How do you hold on to a surface where greasy patches sit among charges of both signs? That is the problem posed by this bacterial response regulator, whose site mixes leucines, a proline and a phenylalanine with aspartates, glutamates and arginines.

The target sequence: MKSSSIARALLLGGDASLSSLLMDVLAELGIALESGAPAGGCPDLVLVHVERGESLQRRLQRARELSPQGPIIVLLPFADERLMGLALRLGARDCFALGGPLGELRRVLLAHVPGHPSSVFISPGGAVPPSTESPHD

The starting design, a helical minibinder of 94 residues: SMSSEEKAEERRAKRRLRKNIVYHLKSIKKLLAELEELSKNNEEGKKIYKEAKEKYKYLVEAAKKAETVEELEKVLMEVFELADFVVEEVRKLE

A model of the two together, with the target as the first chain:
């Protein structure tokens, strides 16, 4: 039985700067980040990064091949309502533009991590994970 | 006086802010390359590109100089403003 205190996220796309940023954000939430191929099992969550000029459809298909049943969240550097809508139609569970406060990203991530203790207590009214009482996000 | 945990959280917050700034500056650099190409036969576009590139260079230096959470947050917000501007100008020209 895997420890219930650590969820695993797989990142597809992006570069080292994105991986480094997401590793810090996810570590606060108790989520381990993997890049590329999963290390020996189905990840709890797949994060798909897409920039302008990249194929959203191709990356989402790759994500489904690596995690046929798990949640997929699309990350964009900048808001793009048409692309976000397309991502949802193509089966992404959610989509987030990284050009905003990281607190909203934390909320989105926690809503979709299966079996993670914080995911059962997420409140739209601004619940804050106990480990992130810092005043800045 | 800040506790040990509060100092560690402040350092983590600064690190996240710096990484966020770097990530978005890299994305803006790619957008600026697009803007440069789209504006190569347009004098107004060339002027807009030059202004955006100068702001980009300023923000790169401002990020290096920022030392507090508040300073980093200000730089990040200016980075987002530049990103919004460049995205809109690219959309006008494509």
């Amino acid at each position: 039985m895997k420890s219930s205190s650590i969820a695993r996220a797989l990142l597809l796309g992006g570069d080292a700067s994105l991986s480094s940023l997401l590793m810090d954000v996810l570590a606060e939430l108790g989520i381990a980040l993997e890049s590329g191929a999963p290390a020996g099992g189905c990840p709890d969550l797949v994060l798909v990064h897409v920039e302008r000029g990249e194929s959203l459809q191709r990356r989402l298909q790759r994500a489904r091949e690596l995690s046929p049943q798990g949640p997929i969240i699309v990350l964009l550097p900048f808001a793009d309502e048409r692309l976000m809508g397309l991502a949802l139609r193509l089966g992404a569970r959610d989509c987030f533009a990284l050009g905003g406060p990281l607190g909203e990203l934390r909320r989105v991530l926690l809503a979709h991590v299966p079996g993670h203790p914080s995911s059962v207590f997420i409140s739209p009214g601004g619940a804050v994970p106990p480990s992130t009482e810092s005043p800045h996000d | 006086s800040m506790s040990s945990e509060e100092k560690a959280e402040e350092r983590r917050a600064k690190r996240r802010l710096r990484k966020n700034i770097v990530y978005h500056l890299k994305s803006i650099k790619k957008l600026l390359a697009e803007l440069e190409e789209l504006s190569k036969n347009n004098e107004e576009g060339k002027k807009i590109y030059k202004e955006a590139k100068e702001k980009y260079k300023y923000l790169v230096e401002a990020a290096k100089k920022a030392e507090t959470v508040e300073e980093l947050e200000k730089v990040l917000m200016e980075v987002f403003e530049l990103a919004d501007f460049v995205v809109e100008e690219v959309r006008k020209l494509e």

Every structure and binding outcome here is a prediction, with no measurement behind it. Each round makes a change to the parent sequence, meaning the best design so far.

## Round 1: Y23D

Y23D replaces Tyr23, on the binder's first helix, which hydrogen-bonds to target His49 and nestles against Leu18, Pro77 and Leu98. The variant is predicted to be a badly compromised binder. No reliable pose emerges, probably because a short, charged aspartate suits this largely nonpolar pocket poorly. Tyr23 stays.

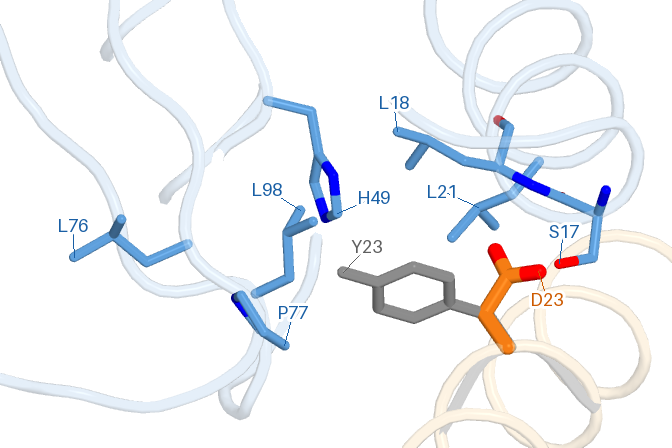
Y23D laid onto the parent's pose, with the old side chain gray, the new one orange, and target residues including Leu18, His49 and Leu98 blue. Here and below, any dashes link polar atoms that lie close in one sampled model; the text follows the consensus of the predictions, so the two can differ.

## Round 2: S27V

One turn along, S27V alters a serine that rests against target Phe78. The modelled interface binds far better. Valine touches target Pro77 as well as Phe78, and its nonpolar branches likely match those rings better than a hydroxyl does. S27V joins the parent sequence.

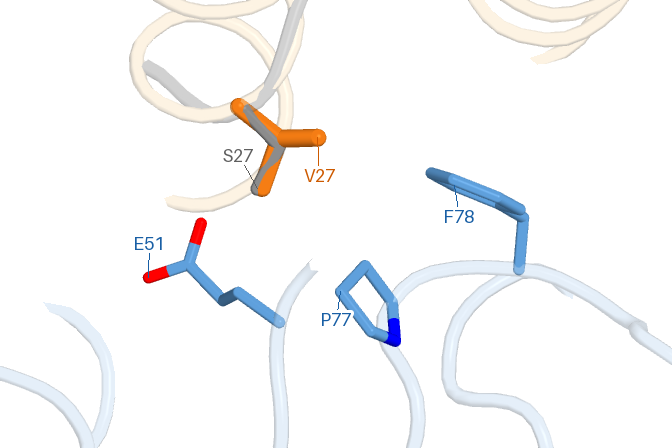
S27V beside target Glu51, Pro77 and Phe78.

## Round 3: E94W

The binder's last residue, Glu94, forms a salt bridge with target Arg52. Under E94W, predicted affinity drops sharply. Tryptophan lies against target Glu51, Arg52, Pro77 and Phe78, and the binder adopts a different pose. The added contacts apparently cannot repay the lost charge pair and the rearrangement, so Glu94 remains.

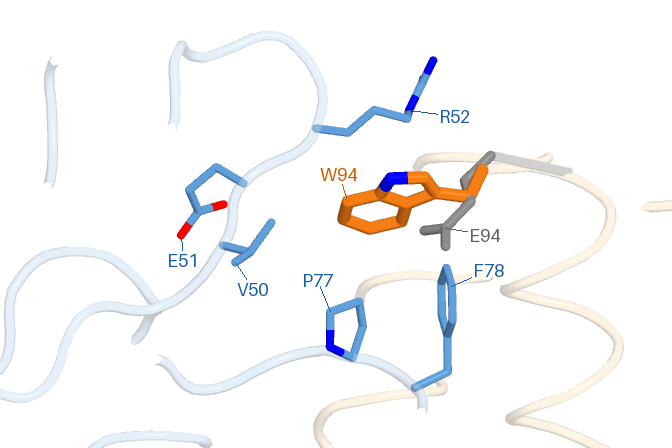
E94W near target Arg52 and Phe78, with the old binder laid onto the new pose.

## Round 4: E34K

Glu34, on the first helix, also pairs with target Arg52. What E34K produces is weaker predicted binding. Lysine finds no lasting contact, and reversing the charge presumably turns attraction into repulsion. The change is dropped.

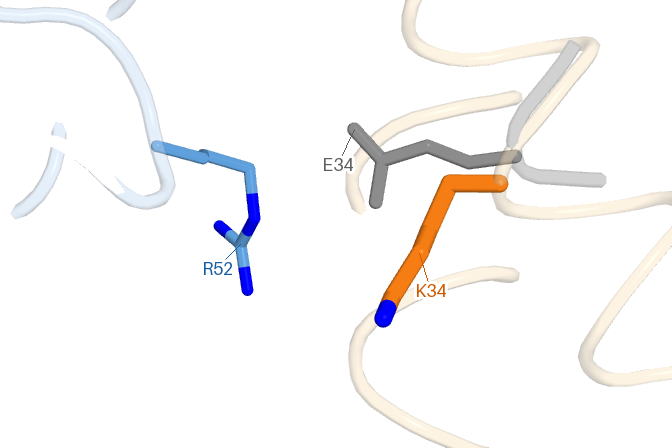
E34K beside target Arg52.

## Round 5: E94Y

E94Y puts tyrosine in place of the terminal glutamate that bridges to target Arg52. This binder is expected to engage the target less tightly than the parent sequence. Tyrosine only grazes Arg52, and binder Val87 loses touch with target Phe78. Both aromatic replacements give up the negative charge, a plausible shared cost. Glu94 stays.

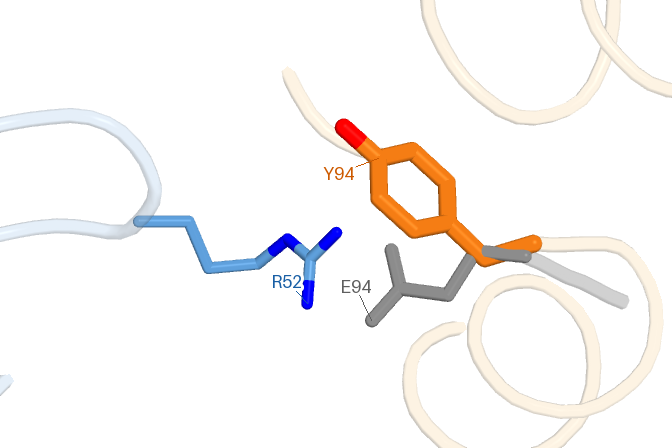
E94Y beside target Arg52.

## Round 6: K26H

K26H changes a first-helix lysine that leans on target Ser17. Affinity is estimated to be close to that of the parent sequence. Histidine keeps the contact and adds a hydrogen bond to Ser17, which may simply replace one made to water. Lys26 is retained.

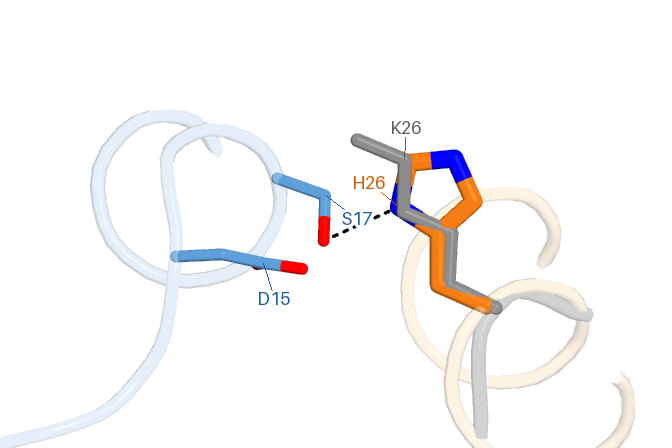
K26H near target Asp15 and Ser17.

## Round 7: K57N

Lys57 sits on the binder's second helix, without any lasting target contact. In the model, K57N behaves as a binder equivalent to the parent sequence. Asparagine is also away from the interface, which likely explains the indifference. The change is not kept.

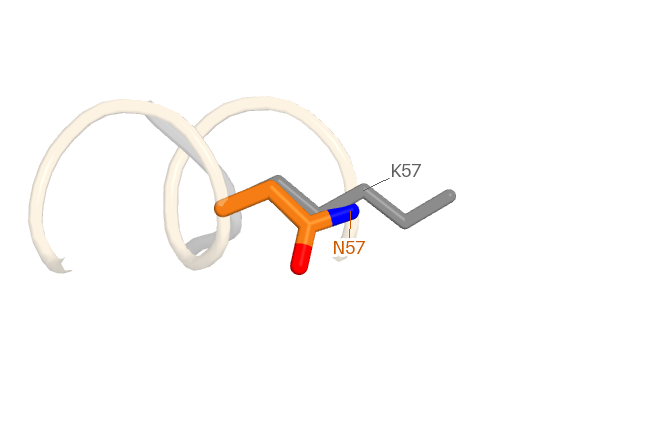
K57N, with no target residue close enough to draw.

## Round 8: L31F

L31F enlarges a first-helix leucine that touches target Phe78. The interface is predicted to bind worse. Phenylalanine still meets Phe78 and now reaches target Arg52, perhaps crowding it, though the contacts alone don't explain the loss. Leu31 stays.

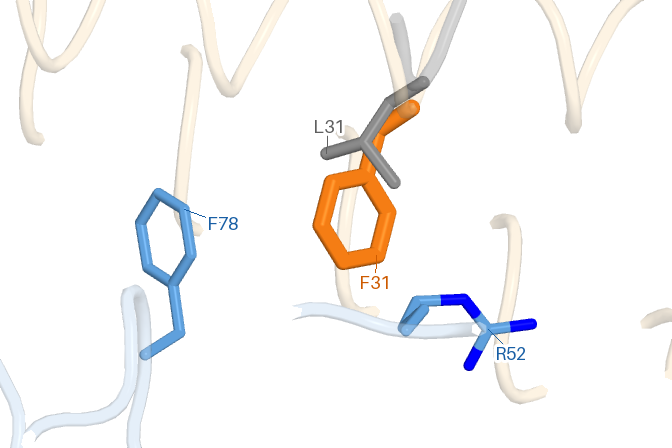
L31F beside target Arg52 and Phe78.

## Round 9: V27L

Binder Val27 sits against target Pro77 and Phe78. Under V27L, computed affinity goes down. Leucine keeps both contacts but extends to target Glu51. With valine ahead of both serine and leucine, this spot seems to want something nonpolar yet compact. Val27 remains.

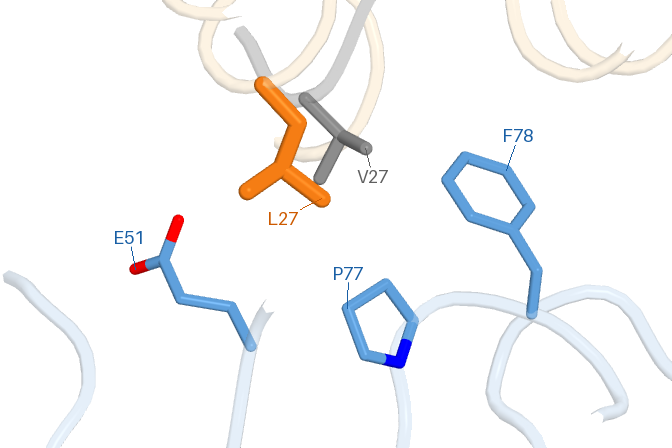
V27L among target Glu51, Pro77 and Phe78.

## Round 10: K30R

Lys30, on the first helix, forms a salt bridge with target Glu51. K30R leaves predicted binding essentially unaltered. Arginine bridges to target Asp15 as well as Glu51, but an extra charge pair may be worth little where water competes. The parent sequence keeps Lys30.

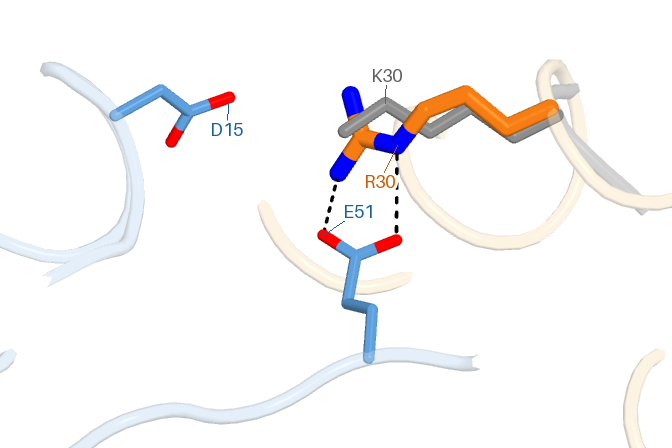
K30R with target Asp15 and Glu51.

## Round 11: K26Y

K26Y swaps the lysine beside target Ser17 for tyrosine. The resulting binder is predicted to engage the target far less tightly than the parent sequence. It cannot be placed with confidence, so the cause is uncertain. Since histidine is tolerated, the larger rigid ring may be the trouble. Lys26 stays.

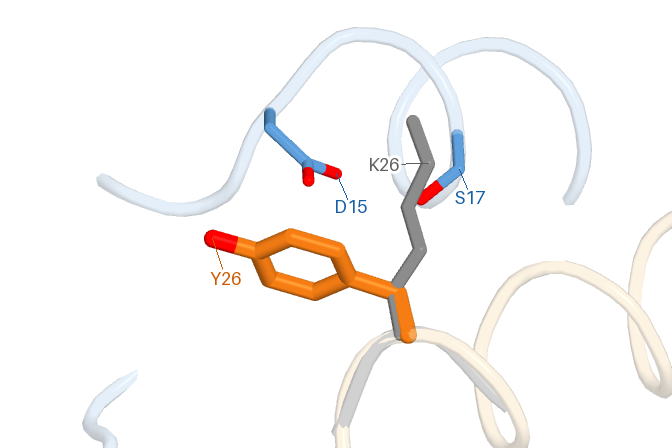
K26Y laid onto the parent's pose, near target Asp15 and Ser17.

## Round 12: Y23Q

Y23Q replaces the tyrosine that lies against target Leu18 and Leu98 and hydrogen-bonds to His49. Affinity is estimated to be far lower than that of the parent sequence, and no dependable pose appears. Glutamine is neutral and can hydrogen-bond, so its failure alongside aspartate suggests that the ring itself matters. Tyr23 is kept.

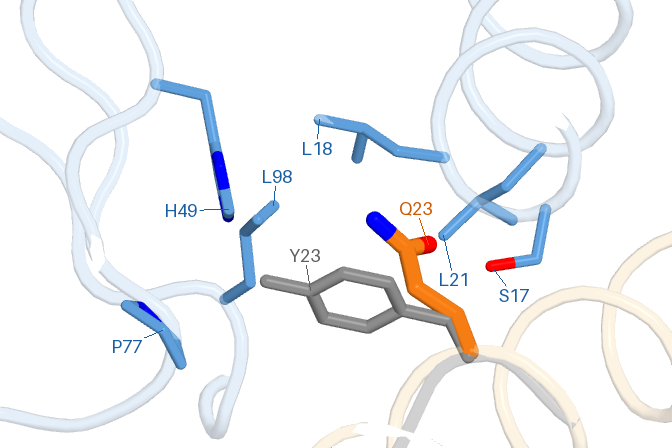
Y23Q laid onto the parent's pose, near target Leu18, His49 and Leu98.

## Round 13: R16I

Arg16, on the first helix, forms a salt bridge with target Glu28 but also sits near the target's positive Arg106. R16I behaves as an improved binder in the prediction. Isoleucine rests against target Asp24 and Glu28, and relief from the repulsion plausibly outweighs the lost bridge. R16I joins S27V in the parent sequence.

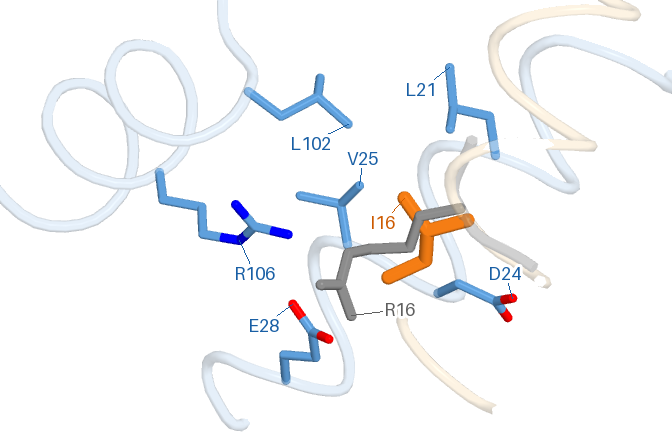
R16I near target Asp24, Glu28 and Arg106.

## Round 14: F80I

F80I trims a phenylalanine on the binder's third helix that covers target Gly99. The modelled interface binds about the same. Isoleucine covers Gly99 too, suggesting that this contact needs no aromatic ring. Phe80 stays.

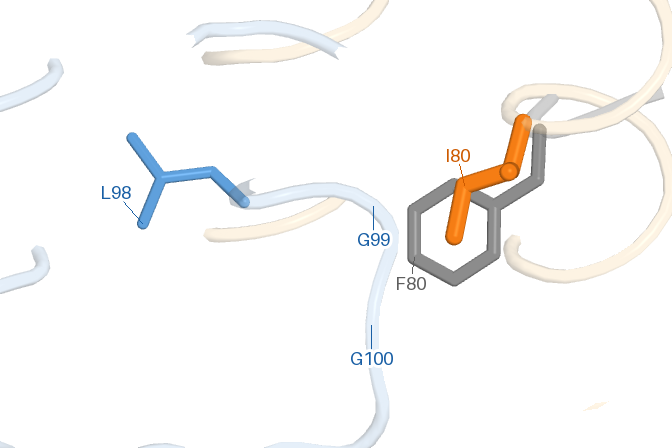
F80I beside target Leu98, Gly99 and Gly100.

## Round 15: V90S

Val90, on the third helix, only brushes target Arg52. Under V90S, predicted affinity falls. Serine has no stable target contact, and although binder Tyr23 and His24 gain some contacts, Leu31 and Val87 both lose target Phe78. Valine may help hold the binder's helices in position, and it is retained.

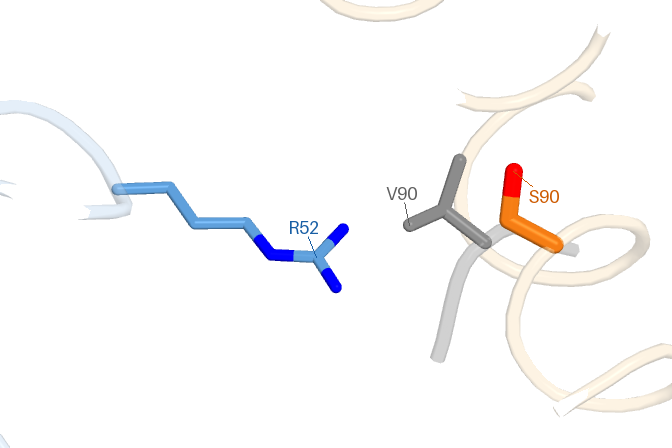
V90S near target Arg52.

## Round 16: F80V

F80V puts a still smaller side chain where binder Phe80 meets target Gly99. The computed result is essentially unaltered binding. Valine just skims target Phe78 and Gly99. Elsewhere, binder Arg12 pairs with target Glu28, and Ile16 shifts onto target Val25 and Leu102, possibly compensating. The change is not carried forward.

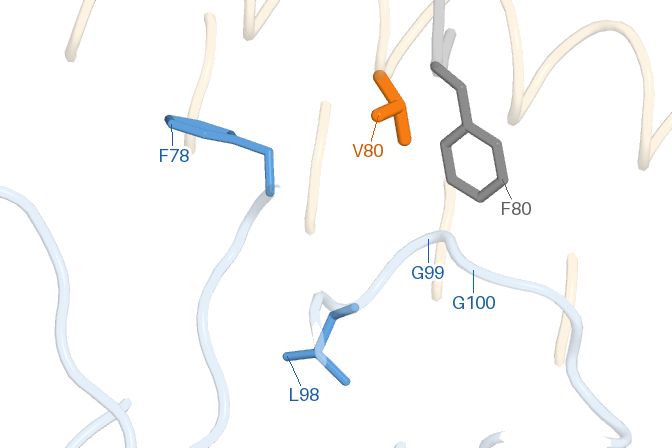
F80V near target Phe78 and Gly99.

## Round 17: K19R

Lys19, on the first helix, lies across target Leu21, hydrogen-bonds to Ser20 and pairs with Asp24. The binder bearing K19R is expected to engage less tightly than the parent sequence. Arginine keeps the same partners, with its hydrogen bond going to the backbone of Ser20. Such similar contacts offer no clear explanation. Lys19 stays.

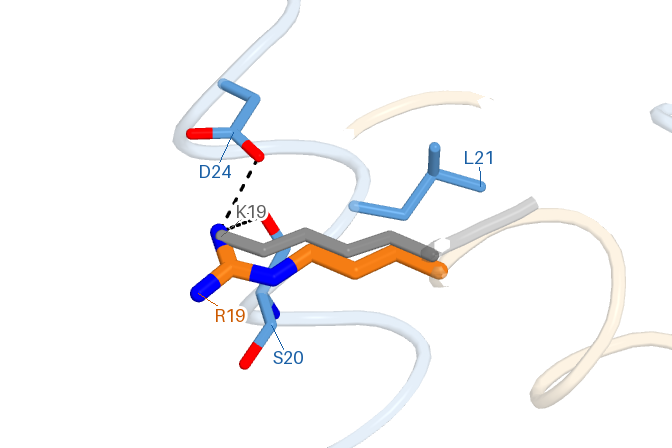
K19R with target Ser20, Leu21 and Asp24.

## Round 18: R91I

R91I removes a third-helix arginine that pairs with target Asp80 while sitting near target Arg52. Estimated affinity is close to that of the parent sequence. Isoleucine makes only glancing contact with Arg52, and losing an attraction and a repulsion together may roughly cancel. Arg91 remains.

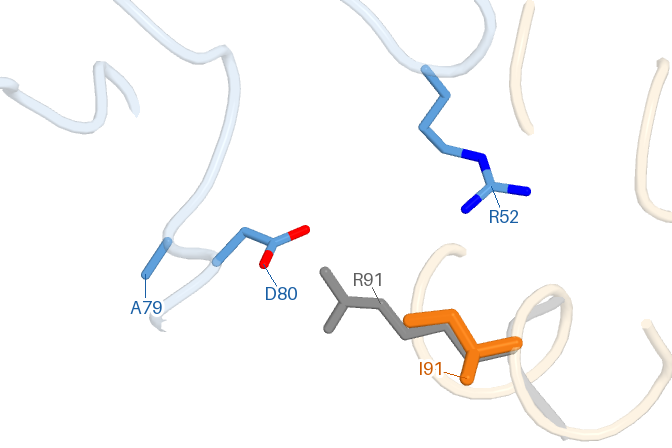
R91I near target Arg52, Ala79 and Asp80.

## Round 19: E94D

E94D shortens the terminal acid that pairs with target Arg52. The variant is predicted to behave much like the parent sequence. Aspartate preserves the salt bridge, supporting the idea that charge matters more here than length. The change is not adopted.

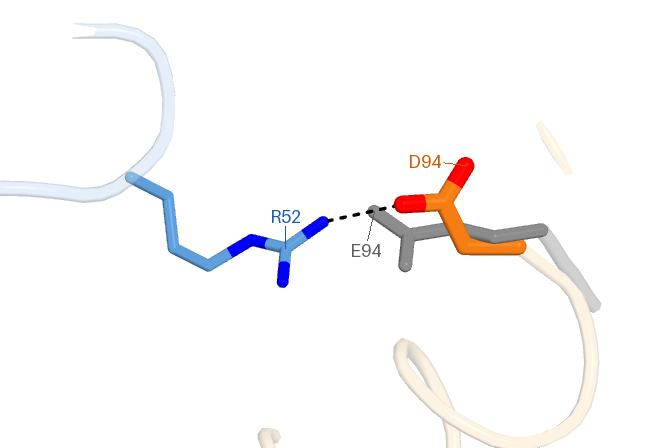
E94D beside target Arg52.

## The best design

The best design carries R16I+S27V and is predicted to bind far better than the starting one, with a confidently modelled interface.

Its sequence: SMSSEEKAEERRAKRILRKNIVYHLKVIKKLLAELEELSKNNEEGKKIYKEAKEKYKYLVEAAKKAETVEELEKVLMEVFELADFVVEEVRKLE

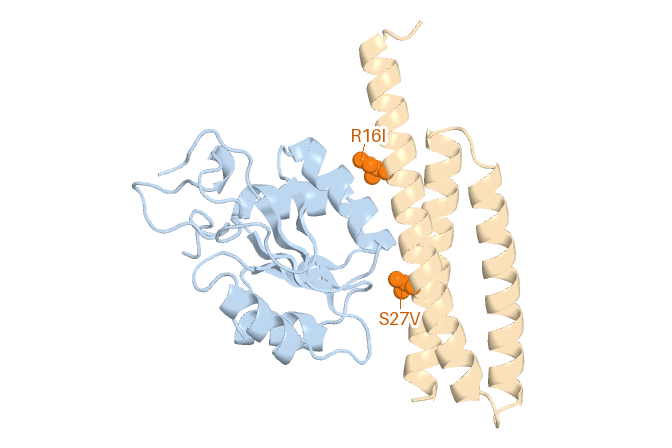
The final complex, with the target pale blue, the binder pale orange, and the changed side chains, Ile16 and Val27, as orange spheres.

## What this target wants

The predictions favor a binder whose first helix supplies a closely fitted nonpolar center. Tyr23 sets its ring against target Leu18 and Leu98 while hydrogen-bonding to His49. A compact valine at binder position 27 meets target Pro77 and Phe78, with binder Leu31 and Val87 also touching Phe78. Val90 appears to support this arrangement, while position 80 accepts nonpolar side chains of several sizes.

Around that center, the predictions favor matched charges: acids at binder positions 34 and 94 for target Arg52, lysine at 19 for target Asp24, and lysine or arginine at 30 for target Glu51. At position 16, near target Arg106, isoleucine is preferred to arginine.

They argue against trading Tyr23 for a smaller polar residue, enlarging positions 27 or 31, placing tyrosine at 26 or serine at 90, and giving up either acid facing Arg52. Extra contacts alone are a poor guide, since several changes add them with no predicted gain.